Engineer: The target is an FCD domain-containing protein from Jiangella, possibly just one domain of it, and the binder is a nanobody.

Target sequence: MSTPDALPHPLGTLFADILAARAERRRQAAQKVFDPGAQGAALRESLRALEAYAEALERRRWPVPRQIQQDIRLHRALCQVLRH

Starting nanobody: QVQLVESGGGLVQSGDSLRLSCTASGRSLSNYLRGWYRQAPGKRRELVADINHEGDAIYADSVKGRFTISRDNTKDTVYLQMNSLKPEDTAVYYCNAFNPRRPEGYWGKGTQVTVSS

The two are predicted to dock like this:
């Protein structure tokens, strides 16, 4: 490790969680064999990551980007459809 | 090429005040979150204070009422006024700039603050 002072910003870490969850949702959507448990888990993790980022921004009174707001609304709607 | 340079660290006694400065060069960061973080030996880095592009600030509970963050966008500089310093405040203090819209962030190299009892 050649730059020991290069610590990740907490908001950067939260954003990376969003990207990872998005990638997992794309991987699940591309599967030929439907796995509703894995798709539901990927959806719930994506929503968790989006909400965590938005909450951290709101705590700082930084506006939540419009795309993030729209993604949260969609994910909440999908999670209600898939609940239990 | 953006660089953040901290200054104002040093050795002080319990109860003293110190003022840290963090100046950005390369381009304007007036629309970034600016902040101070600290790391004591053997501990995780922790938020000390953040200030948004409009001047709204948040603070860690351990420093509320003692520390004040401010910014001067004409100088691309952020300050941390540290009053009533305690030995527990001993750490390397890092300044940060972060834009959540990109996202994009920069760190300074840090400045040591040591508070003796």

Where does it sit?

Analyst: Across two stretches of target helix and loop, Pro4 to Phe15 and Tyr53 to Pro63. Numbering is sequential along each chain, not an antibody scheme. None of these binders has been made or tested; structures and binding effects alike are predictions.

Engineer: The first trial is P100M. In the binder's CDR3, Pro100 rests against target Leu57 and Trp62, and its backbone hydrogen-bonds to target Tyr53. Would the mutation be worth keeping?

Analyst: No, predicted binding declines sharply, and no reliable pose emerges. Methionine is also hydrophobic, but lacks the ring that probably holds this loop in shape.

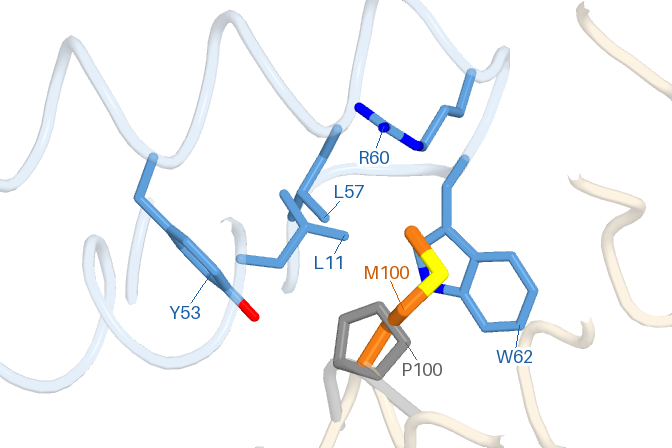
P100M near target Leu57 and Trp62, with the old side chain gray, the new one orange and target residues blue. Each close-up shows one of several predicted models, with close polar atoms joined by dashes; the text counts only contacts that most of the models share.

Engineer: Binder Gly105, also in CDR3, has no lasting target contact. Does G105N bind better or worse than the running best?

Analyst: Neither; it's predicted to be about the same, so the starting design stays. Asn105 hydrogen-bonds to the target's Leu7 backbone and lies against His9, while binder Trp107 reaches target Asp5. But binder Asn96 loses its hydrogen bond and packing with target His9, and binder Phe98 leaves target Gly12. Gains and losses may cancel.

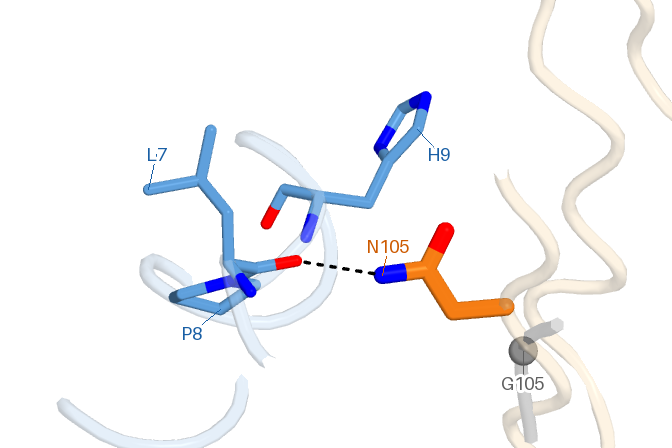
G105N beside target Leu7, Pro8 and His9.

Engineer: Binder Pro103, in CDR3, leans on target Phe15. Is complex formation favoured or disfavoured by P103L?

Analyst: Favoured in the prediction, making this the running best. Leu103 still meets target Phe15, although the binder gives up Asn96's packing on His9, Phe98's on Gly12 and Pro100's bond to Tyr53. The contacts don't explain the gain; perhaps removing this proline lets the loop settle.

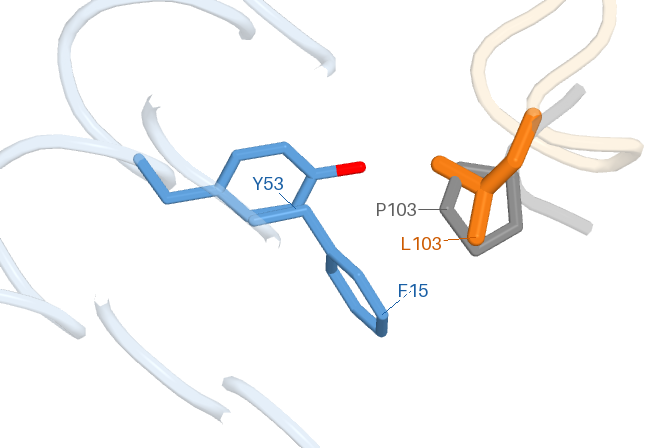
P103L with target Phe15 and Tyr53.

Engineer: In the binder's CDR2, Asn52 hydrogen-bonds to the backbone of target Arg60 and Arg61. Would you expect N52S to destabilise the complex?

Analyst: Yes, it's likely destabilised a great deal. Ser52 only grazes target Arg60, and the pose moves. Serine is probably too short to replace the amide's backbone bonds.

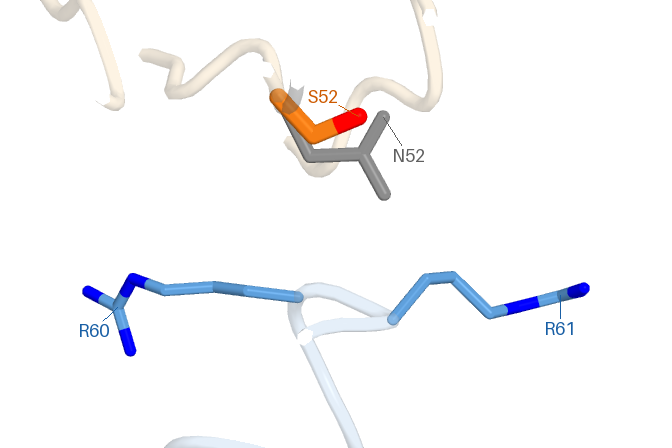
N52S next to target Arg60 and Arg61.

Engineer: Binder Leu33, in CDR1, nestles against target Arg60 and Trp62. If L33N were adopted, would it help?

Analyst: No, predicted binding falls steeply, and the placement becomes uncertain. A polar amide presumably suits the tryptophan ring and the arginine's hydrocarbon stem poorly.

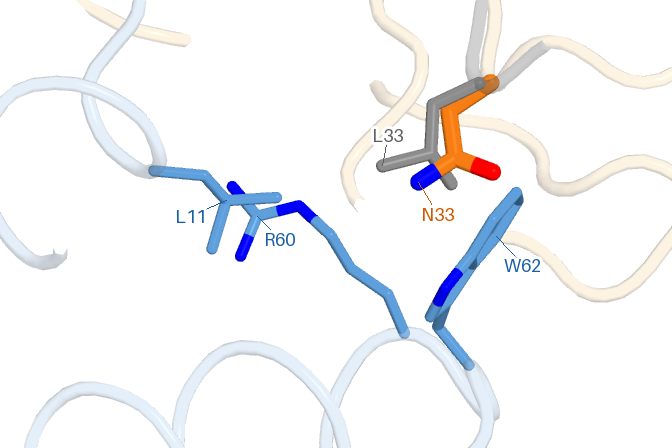
L33N laid onto the earlier design's pose, with target Leu11, Arg60 and Trp62.

Engineer: What about ordering L33M, replacing that same leucine against target Arg60 and Trp62? Better or worse?

Analyst: Worse; modelled binding drops, though less than with asparagine. Met33 keeps both contacts and also reaches target Leu11. Extra reach is no guarantee, and a flexible chain may fit less snugly than a branched one.

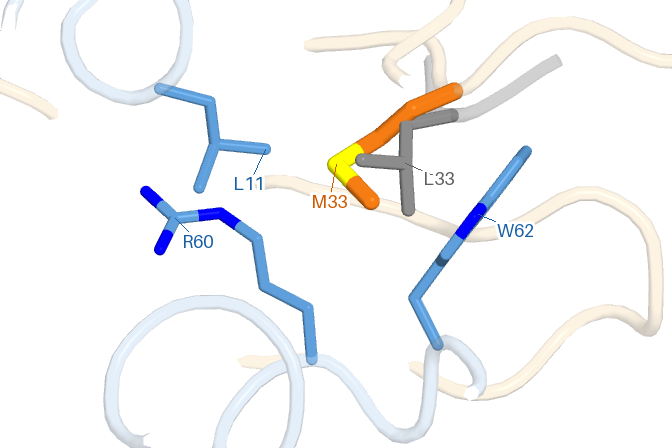
L33M among target Leu11, Arg60 and Trp62.

Engineer: Binder Pro100 still sits against target Leu57 and Trp62. Does P100S favour complex formation?

Analyst: It's predicted to disfavour it strongly, with no dependable pose. Small, polar serine fares like methionine, suggesting that the proline's shape and rigidity matter.

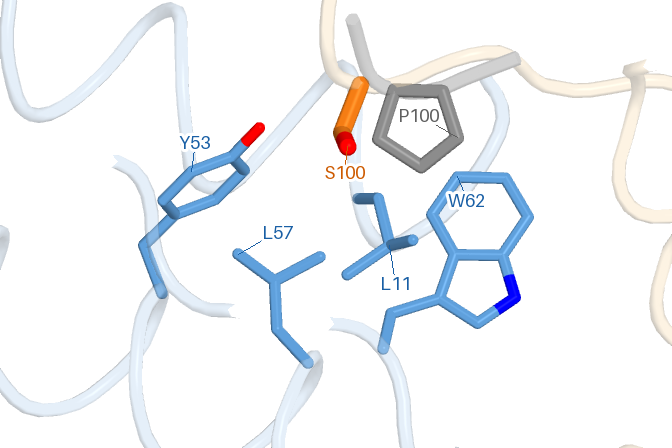
P100S near target Tyr53, Leu57 and Trp62.

Engineer: Binder Asp56, in CDR2, touches target Arg61. Would D56S destabilise the complex?

Analyst: No, stability likely stays the same, and we keep aspartate. Ser56 touches that arginine too. The starting design's salt bridge here is already absent from the running best, so the charge seems dispensable.

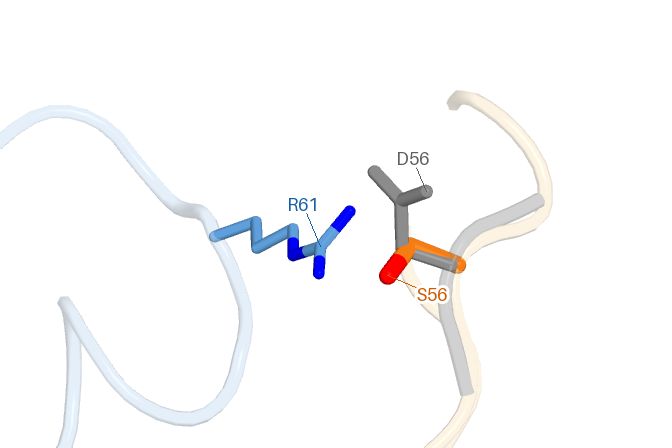
D56S beside target Arg61.

Engineer: Now G105N on the design carrying Leu103, where binder Gly105 again has no stable contact. Is it worth keeping?

Analyst: Yes, predicted binding improves, and it joins the running best. Asn105 again bonds to the target's Leu7 backbone and meets His9, this time without losses elsewhere. Some contacts it cost earlier had already gone with P103L, which may be why the same mutation now pays.

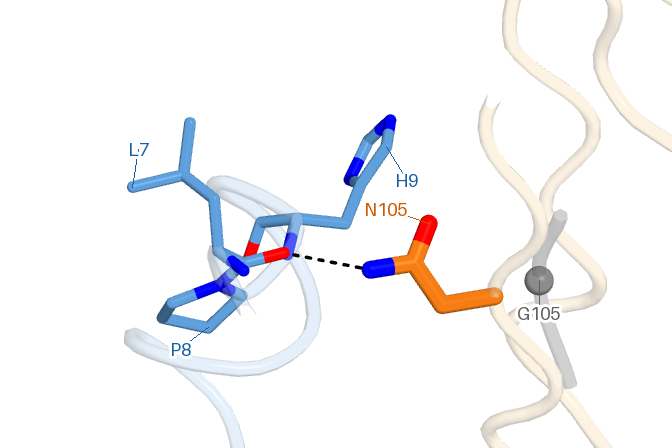
G105N with target Leu7, Pro8 and His9.

Engineer: Binder Leu103 rests on target Phe15. Does L103Q bind better or worse than the running best?

Analyst: Better, by prediction, so it's carried forward too. Gln103 stays against target Phe15 and adds a hydrogen bond to target Tyr53. Its methylenes can probably supply the packing while its amide finds a polar partner.

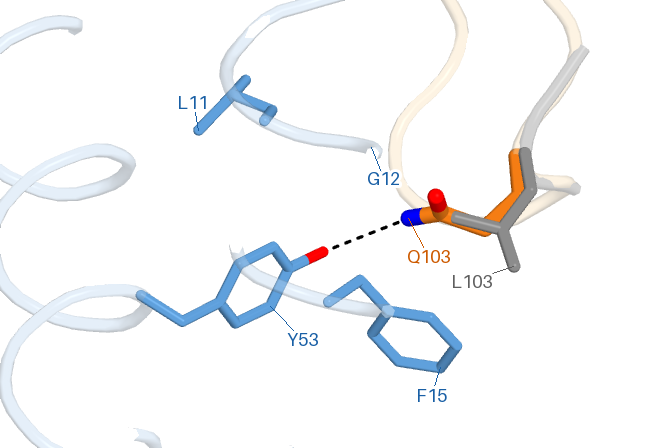
L103Q near target Phe15 and Tyr53.

Engineer: The binder's His53, in CDR2, lies against target Trp62. Is complex formation favoured by H53N?

Analyst: Predicted formation is essentially unaffected, and histidine stays. Asn53 keeps the contact, so a ring seems unnecessary here.

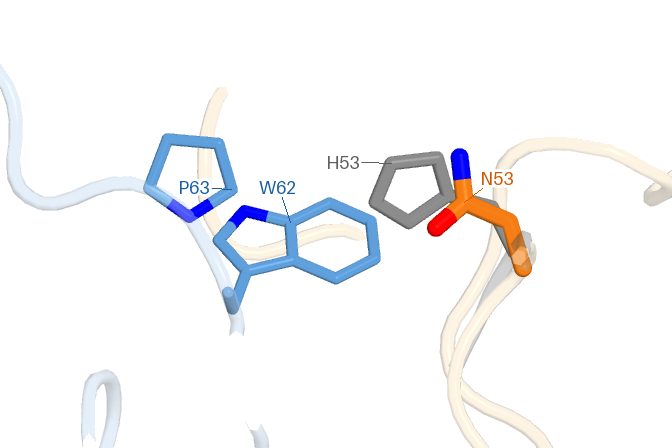
H53N beside target Trp62 and Pro63.

Engineer: Binder Leu33 contacts target Arg60 and Trp62. Would you expect L33I to destabilise the complex?

Analyst: No, stability is likely unchanged, and leucine remains. Ile33 loses target Arg60 but holds Trp62. Alongside asparagine and methionine, that suggests a branched hydrophobic residue against the tryptophan is what counts.

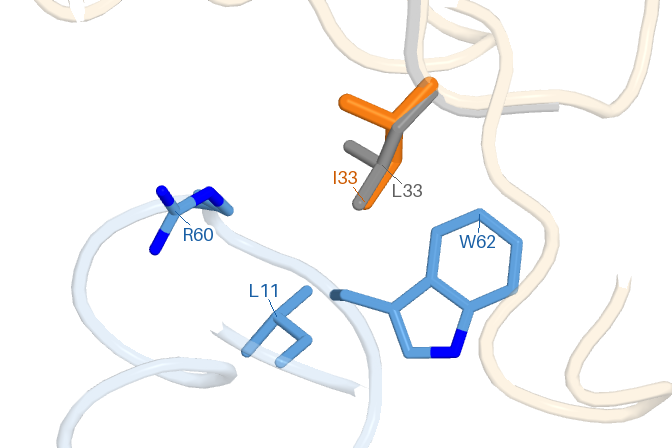
L33I with target Leu11, Arg60 and Trp62.

Engineer: Binder Asn31, in CDR1, only brushes target Trp62. Would N31I be worth adopting?

Analyst: No, computed binding declines a lot. Ile31 makes no persistent target contact, and the binder changes position. Losing so faint a contact hardly explains that; the asparagine may support CDR1's shape.

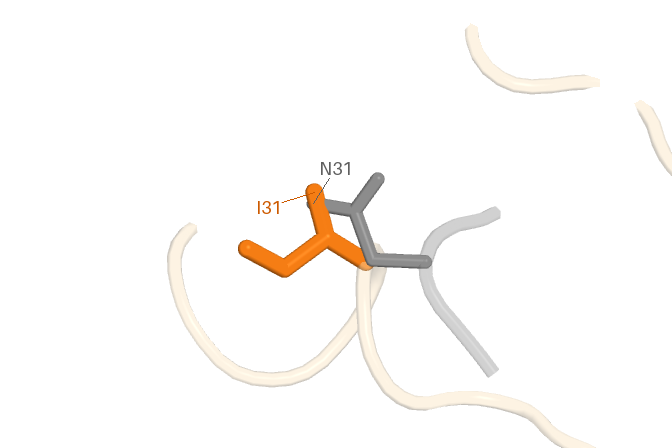
N31I, with no target residue close enough to be drawn.

Engineer: Binder Asp50, in CDR2, forms a salt bridge with target Arg60. If I order D50W, should I expect better or worse binding?

Analyst: Much worse, the prediction says, and no convincing pose appears. Tryptophan removes the negative charge and probably crowds the arginine.

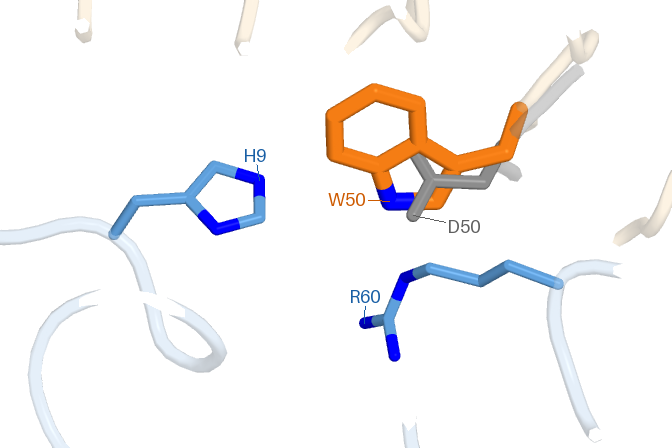
D50W near target His9 and Arg60.

Engineer: And D50Y, replacing that same partner of target Arg60? Is complex formation favoured or disfavoured?

Analyst: Heavily disfavoured in the model, again without a trustworthy pose. A hydroxyl apparently can't stand in for the carboxylate. Both replacements are large and neutral, though, so we can't separate lost charge from added bulk.

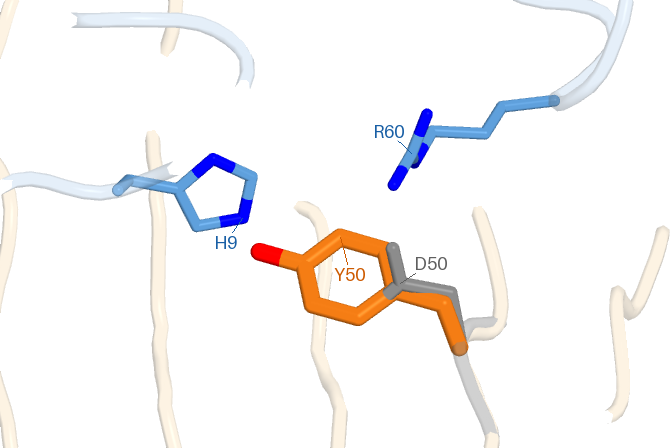
D50Y laid onto the earlier design's pose, with target His9 and Arg60.

Engineer: Would P100E, replacing the binder proline that lies against target Leu57 and Trp62, destabilise the complex?

Analyst: Yes, likely severely. Glu100 hydrogen-bonds to and rests on target Tyr53, but leaves Leu57 and Trp62. Binder Gln103 loses its own bond to that tyrosine, and binder Asn52 its bond to the target's Arg61 backbone. Hydrophobic, polar and charged replacements all fare badly, which points to the proline ring itself.

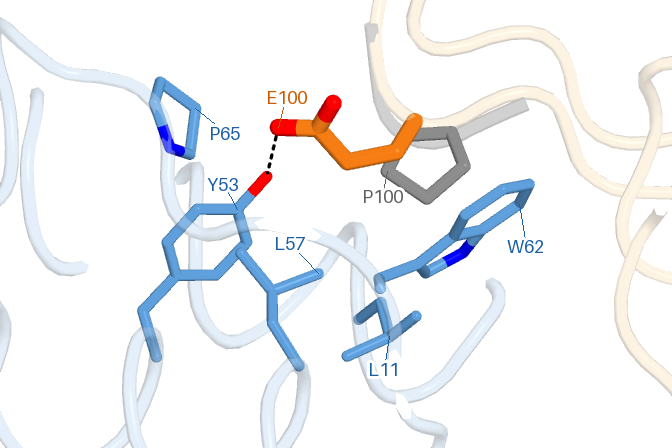
P100E among target Tyr53, Leu57 and Trp62.

Engineer: Which design comes out best overall?

Analyst: The one carrying P103Q, reached through leucine, and G105N. It's predicted to bind far better than the start, with a confidently modelled interface.

Final nanobody: QVQLVESGGGLVQSGDSLRLSCTASGRSLSNYLRGWYRQAPGKRRELVADINHEGDAIYADSVKGRFTISRDNTKDTVYLQMNSLKPEDTAVYYCNAFNPRRQENYWGKGTQVTVSS

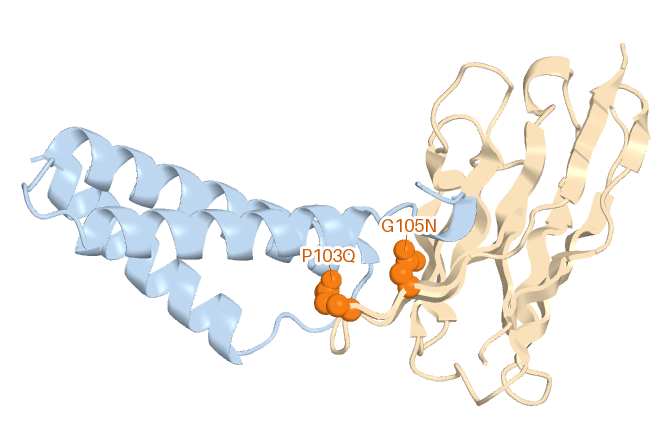
The whole final complex, target pale blue and binder pale orange, with side chains that differ from the start as orange spheres.

Engineer: So what does this target want from a binder?

Analyst: Around target Leu57, Arg60, Arg61 and Trp62, the predictions favour proline at binder position 100, leucine or isoleucine at 33, aspartate at 50 for the salt bridge, and asparagine at 52 for backbone bonds. They also favour amides in CDR3: Gln103 for target Phe15 and Tyr53 and, once Pro103 is replaced, Asn105 for target Leu7 and His9. Binder Tyr37, Arg45, Phe98 and Trp107 also hold the target's N-terminal stretch, and binder Ile58 meets target Arg60, but none of these is varied.

Binder position 53 tolerates asparagine, and 56 serine. The predictions argue against replacing Pro100, shortening Asn52, or putting bulky aromatics at 50, asparagine or methionine at 33, or isoleucine at 31.